User: What is the target?

Reply: It is a bacterial sulfurtransferase of the TusA family.

User: Here is its sequence: MPPEVQDEWNAGDLGCGDLLLPLRGRMRQMSPGQVLLLTASDASAPQDIPAWCALTGHRLEGMSHPCYWIRRRAE

And the starting design, a 78-residue minibinder: SSRYTVEAIERRELPDGSIIYVVTVRDADGNTYDAYVDEDGDMVVRPANGGPLRYVFLSDDERVPDPELYEAVLEALR

Structure prediction before any mutation:
């Protein structure tokens, strides 16, 4: 069962820093523990989204390119 | 600090009209990185040769993984 989603964002073909910097802004607007469904079509997303989650502490709840379920970290 | 040399700066407008900068830096060992920085001071850094994400800097987080790199990039953009 996919997690309950509190926000959705279709980032289209944005990749790398063009994707990750706006993604950070979106995540900051959410409450801790909320889940974003990110749709990111860029070919780098399968590599970059998991790495970004690991480096920021957000939890990657699931992925099936182009869809990524990201839970905002507690602190 | 002189650990990092800024080699290039590119201003990039994203489709939503927001501005980011791509700053190319070289470390003392000759490794080159691209730092993507928004106007809030949030930054992501990767090797220029296409390797995996190296650092994420969050302007509202007291943890700074490489303070000298962060400061060198911000200084170059002032």

Where does the binder sit?

Reply: On a mostly helical surface spanning target C16 to R28 and Q47 to T56, plus loop residues L14 and R73. All structures and all gains, losses and ties here are computed, not measured.

User: Binder loop residue S59 grazes target R24. Is S59->Q predicted to bind more strongly or more weakly?

Reply: Neither, so the working design stays. Glutamine grazes target R28 instead, apparently trading one marginal contact for another.

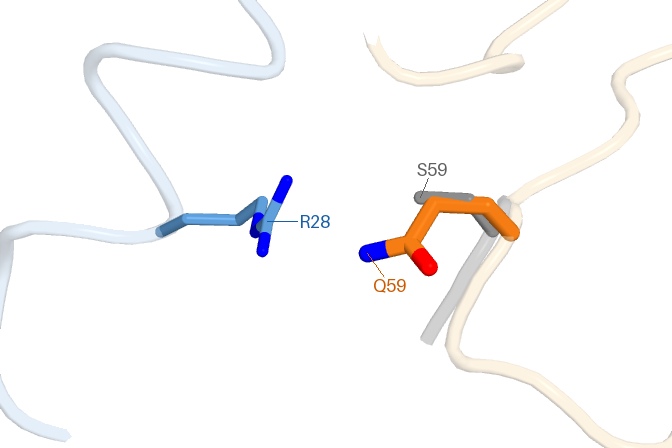
S59->Q near target R28, with the old side chain gray, the new one orange and target residues blue. Only one of the repeated predictions is pictured each time, with dashes for its possible hydrogen bonds; the discussion ignores those that don't recur across predictions.

User: Binder R54, on strand 5, brushes target L55. Should R54->L be avoided?

Reply: Not necessarily; it is predicted to be neutral, and is not kept. Leucine also only brushes L55, which suggests a peripheral position.

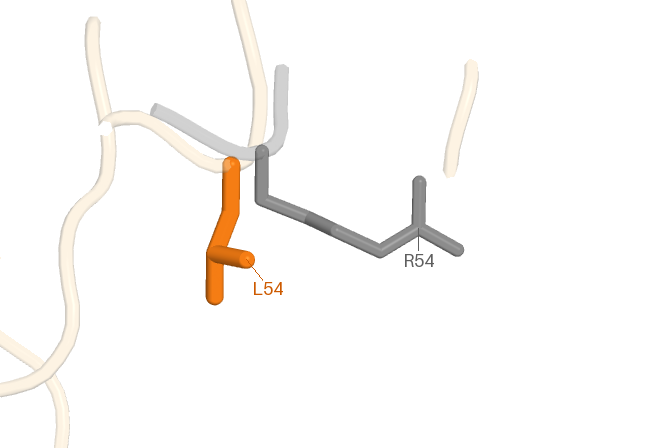
R54->L, with no target residue close enough to draw.

User: On binder strands 1, 2 and 4, L14 touches target D18 and P22, I20 touches D18 and L21, and R46 touches C16. Would L14->F + I20->G + R46->F strengthen the grip?

Reply: Yes, in the prediction, and this becomes the working design. F14 adds target L21, F46 adds G17, and G20 has no lasting contact. The rings plausibly suit these nonpolar surfaces, though this variant cannot divide the credit.

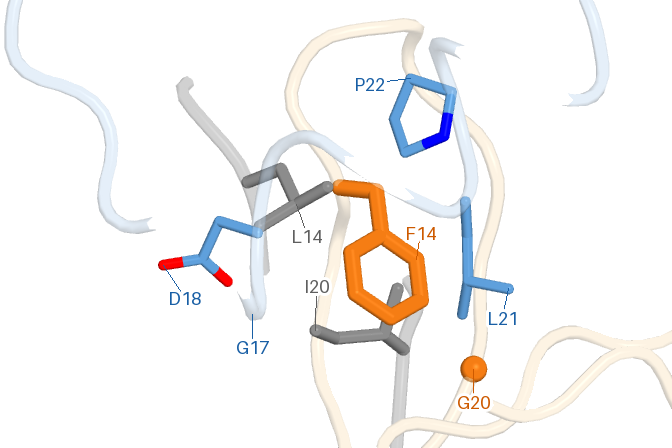
L14->F + I20->G beside target G17, D18, L21 and P22.

User: Binder F14 now covers target D18, L21 and P22. Does reverting it with F14->L make the binder less sticky?

Reply: Yes, predicted binding falls, so F14 stays. Leucine holds no steady contact here, suggesting that the larger ring is needed to span this patch.

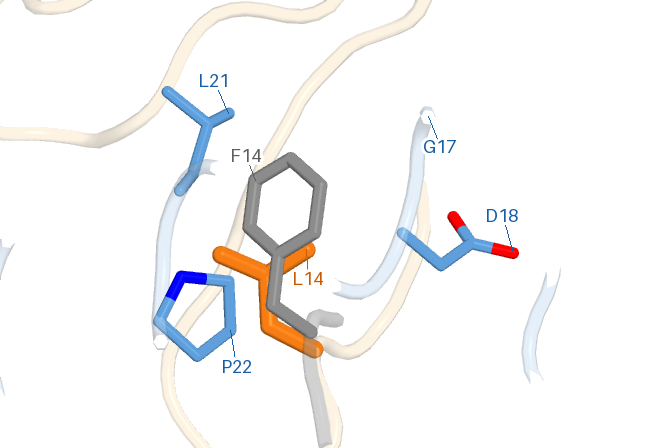
F14->L beside target D18, L21 and P22.

User: Binder loop residue P15 touches target L14 and D18. On strand 4, D42 forms a salt bridge with target R24, and F46 covers C16 and G17. Is P15->L + D42->E + F46->I stronger or weaker?

Reply: Far weaker, as modelled. L15 reaches target W9, A11, L14 and P22, and E42 keeps the bridge, but I46 only skims its patch. Losing the ring or proline's rigidity could be responsible.

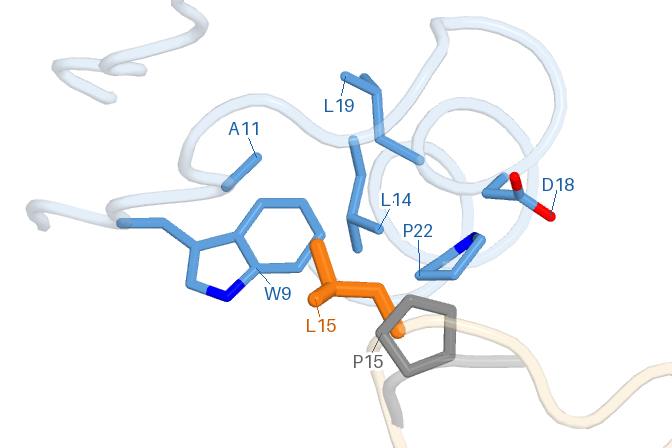
P15->L among target W9, A11, L14, D18 and P22.

User: Binder R12, on strand 1, pairs with target D18. In the loop after strand 5, L58 rests against target R24, and D60 pairs with R24 and R28. Should R12->W + L58->N + D60->Y be avoided?

Reply: Yes, predicted binding drops sharply. W12 hydrogen-bonds to target D18, N58 does so to R24, and Y60 lies against both arginines. These neutral contacts probably cannot replace the salt bridges.

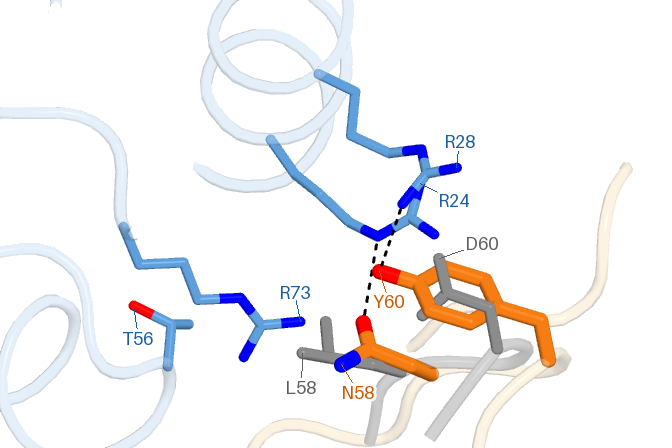
L58->N + D60->Y near target R24, R28 and R73.

User: Would D42->M, replacing a binder acid paired with target R24, tighten the hold?

Reply: No, it is expected to loosen it. Methionine still touches R24 but cannot form the salt bridge, so the charge seems to matter.

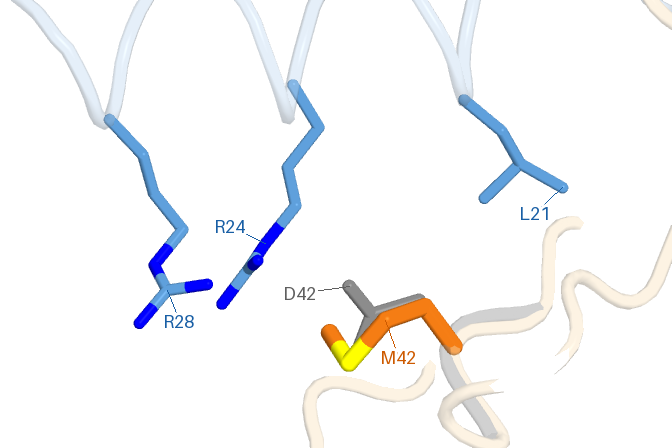
D42->M beside target L21, R24 and R28.

User: Binder R12 and F14 meet target D18, with F14 also on L21 and P22, while D60 pairs with R24 and R28. Is R12->I + F14->K + D60->Q less sticky?

Reply: Yes, much less in the prediction. I12 loses contact, K14 just grazes target L21, and Q60 skims the arginines. Salt bridges and aromatic packing vanish together, so the blame cannot be separated.

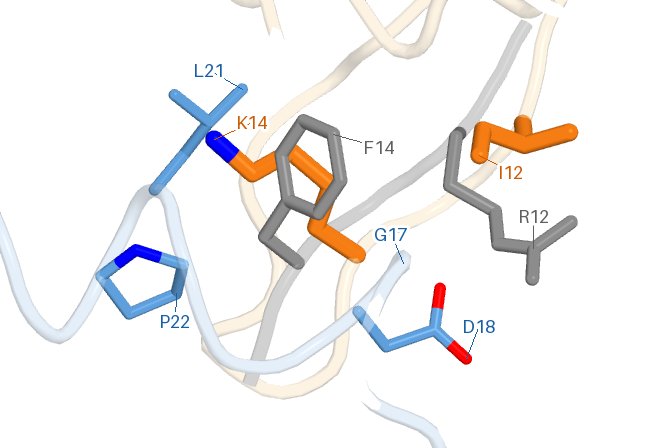
R12->I + F14->K near target D18, L21 and P22.

User: Binder Y36 on strand 3 touches target G17, loop residue P52 touches Q47, and V56 on strand 5 touches L55. Stronger or weaker with Y36->A + P52->T + V56->S?

Reply: Far weaker, by prediction. The modelled placement is too uncertain to read contacts from, though stripping nonpolar surface from scattered positions is a plausible cause.

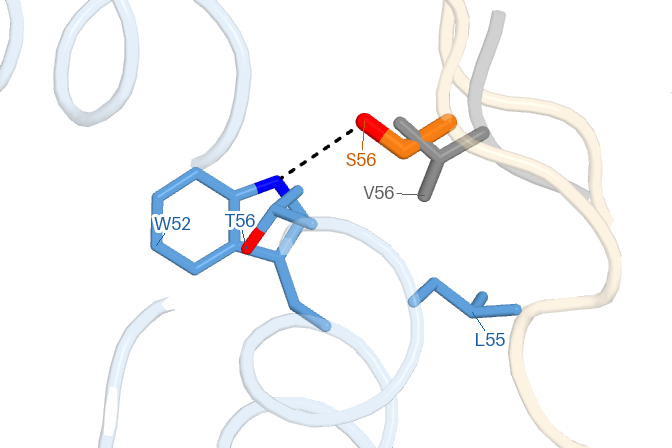
V56->S with target W52, L55 and T56.

User: Binder V56 rests against target L55. Should V56->Y be avoided?

Reply: Yes, the predicted loss is large. Tyrosine hydrogen-bonds to target R24 and touches W52, L55 and T56, but binder P52 leaves target Q47. The bulk may disturb how the binder sits.

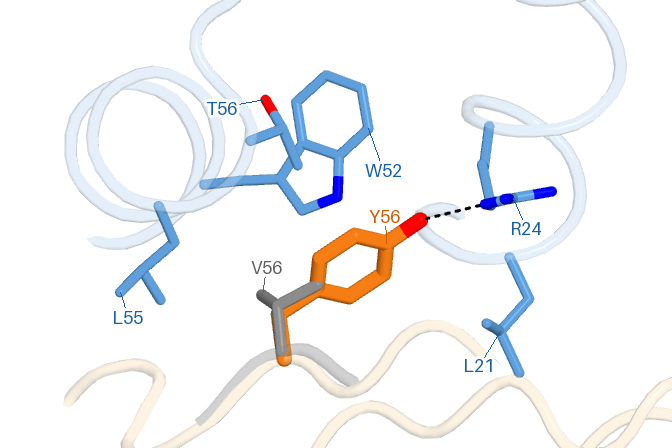
V56->Y among target R24, W52, L55 and T56.

User: Binder Y36 touches target G17, while D42 pairs with R24 and L58 leans on it. Would Y36->I + D42->Y + L58->E improve the grip?

Reply: No, the computed grip weakens. I36 and Y42 reach target L21, Y42 hydrogen-bonds to W52, and E58 pairs with R24. Binder positions 42 and 60 both lose their bridges to R24, which may outweigh those gains.

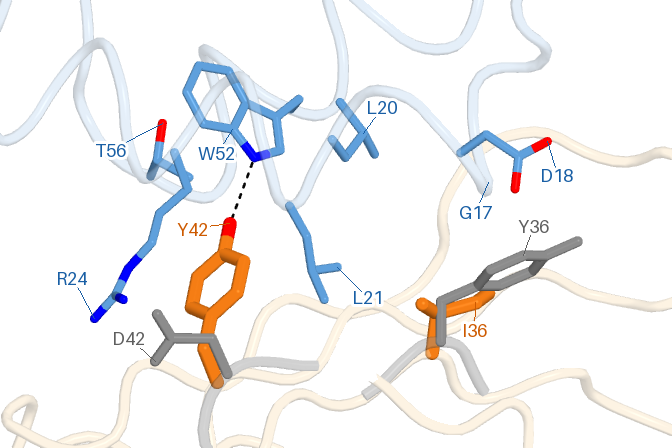
Y36->I + D42->Y near target G17, L21, R24 and W52.

User: Binder F46 covers target C16 and G17. Does F46->V reduce stickiness?

Reply: Yes, predicted binding declines. Valine makes no lasting contact and is probably too short. Glycine has no side chain, so target G17 leaves exposed backbone that a flat ring can cover.

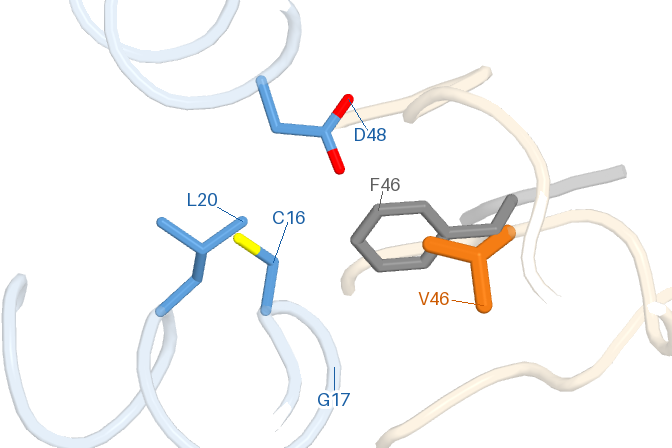
F46->V near target C16, G17, L20 and D48.

User: With V56->I, at the binder's contact with target L55, is the result stronger or weaker?

Reply: Weaker, as predicted. Isoleucine adds target W52, while target R28 switches partners from binder D60 to D40 and D42. The contacts give no clear explanation, though this spot may tolerate little extra bulk.

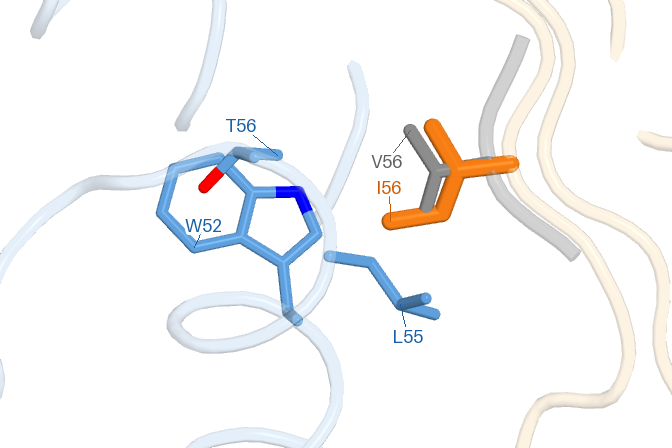
V56->I beside target W52, L55 and T56.

User: Binder F14 covers target D18, L21 and P22, loop residue D16 touches P22, and Y36 touches G17. Should F14->L + D16->E + Y36->Q be avoided?

Reply: Yes, modelled binding drops. E16 and Q36 keep their predecessors' contacts, but L14 again loses hold. Since F14->L is unfavorable alone, it is the likeliest cause.

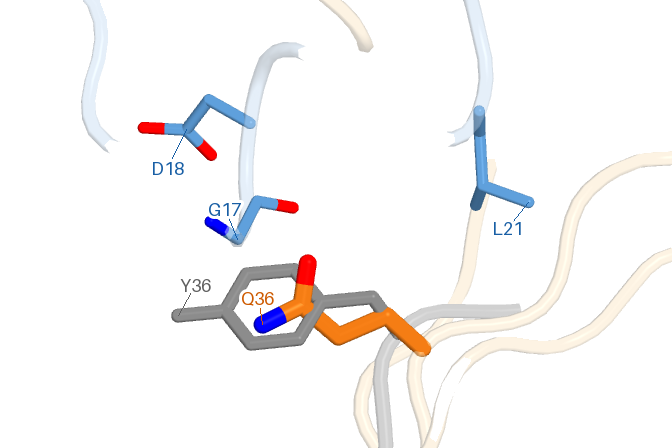
Y36->Q near target G17, D18 and L21.

User: Binder R12 pairs with target D18 and D42 with R24, while loop residue D40 has no steady partner. Would R12->M + D40->A + D42->H strengthen binding?

Reply: No, it is predicted to weaken. M12 only brushes target D18, A40 stays unengaged, and H42 offers R24 a hydrogen bond in place of a salt bridge. Lost charge pairing is the probable cost.

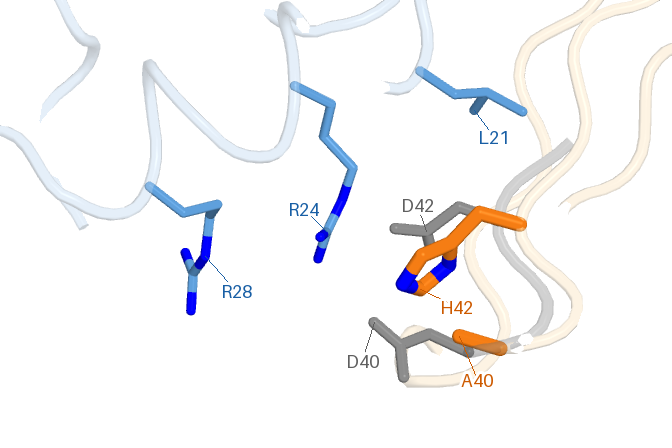
D40->A + D42->H near target L21, R24 and R28.

User: Binder L58 leans on target R24. Does L58->D make the binder less sticky?

Reply: No, it is predicted to be stickier, and becomes the working design. D58 forms salt bridges with target R24 and R73, so an acid appears to suit this positive patch. The earlier L58->E pairs only with R24 and comes with other mutations, including the loss of D42.

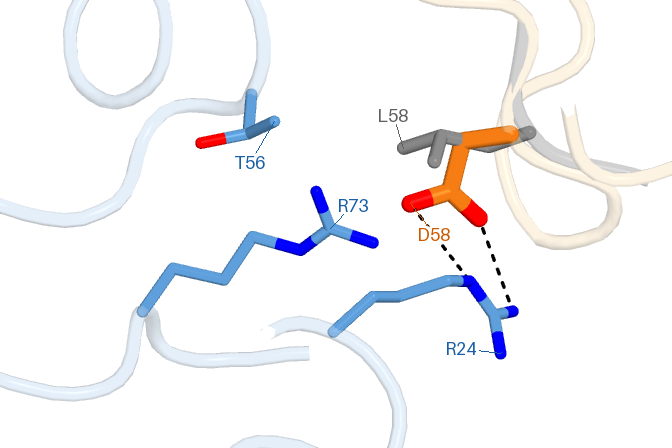
L58->D beside target R24, T56 and R73.

User: Binder D16 touches target P22, Y36 touches G17, and S59 now hydrogen-bonds to R24. Is D16->F + Y36->W + S59->Q stronger or weaker?

Reply: Weaker, in the prediction. F16 adds target W9 and W36 hydrogen-bonds to the G17 backbone, but Q59 merely grazes R24. Losing serine's hydrogen bond or the charge of D16 may contribute.

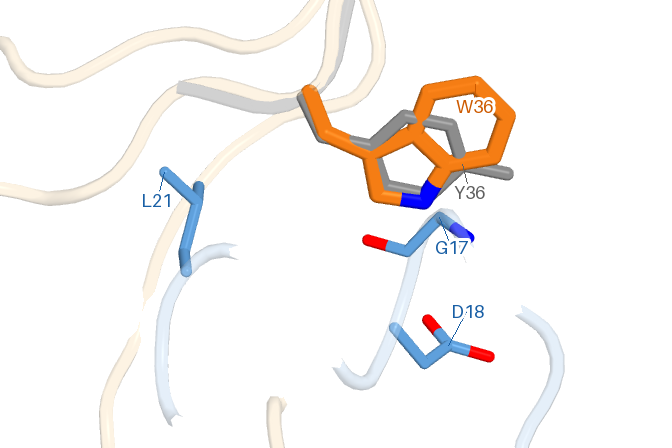
Y36->W near target G17, D18 and L21.

User: Binder D16 lies against target P22. Should D16->S be avoided?

Reply: Yes, expected binding falls. Serine still touches P22, so the contacts leave the loss unexplained.

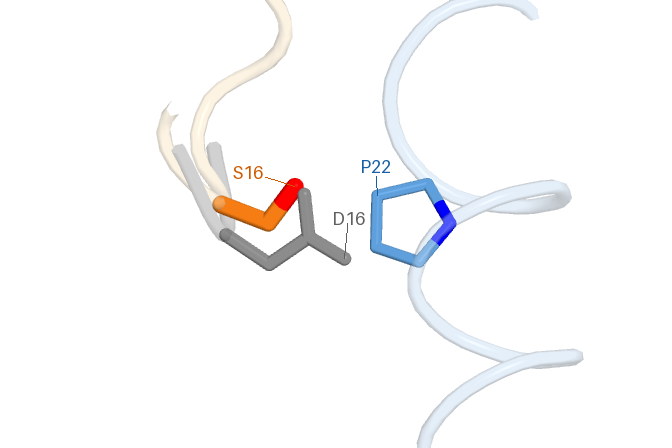
D16->S beside target P22.

User: Which design comes out best overall?

Reply: The one carrying L14->F + I20->G + R46->F + L58->D. It is predicted to bind better than the start, with a confidently modelled interface.

Its sequence is: SSRYTVEAIERREFPDGSIGYVVTVRDADGNTYDAYVDEDGDMVVFPANGGPLRYVFDSDDERVPDPELYEAVLEALR

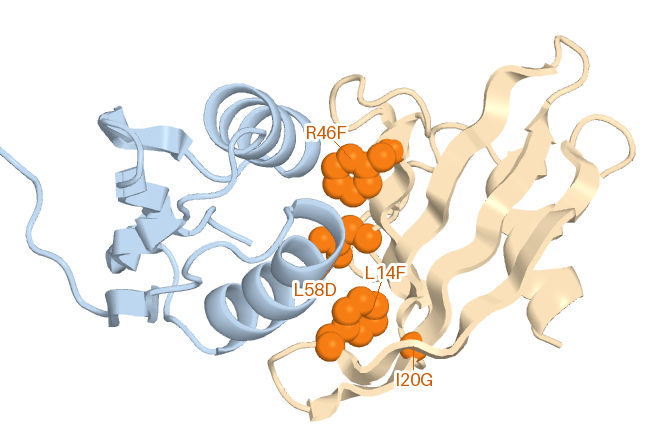
The final complex, with the target pale blue, the binder pale orange and side chains changed from the start as orange spheres.

User: What does this target want from a binder?

Reply: The predictions favor aromatic cover on its nonpolar patches: binder F14 over target D18, L21 and P22, and binder F46 over target C16, G17, L20 and D48. Binder V44, L53 and V56 add nonpolar contact around target L20, W52 and L55, though only position 56 is varied, and valine fares best there.

They also favor complementary charges, with binder D42, D58 and D60 facing the cluster of target R24, R28 and R73, and binder R12 facing target D18. The evidence is firmest at 42 and 58, since 12 and 60 change only in combinations.

They disfavor smaller aliphatic side chains at binder 14 and 46, larger ones at 56, removing the salt-bridging charges, and replacing D16. Extra contacts alone are a poor guide, as several variants gain them and are still predicted to bind more weakly.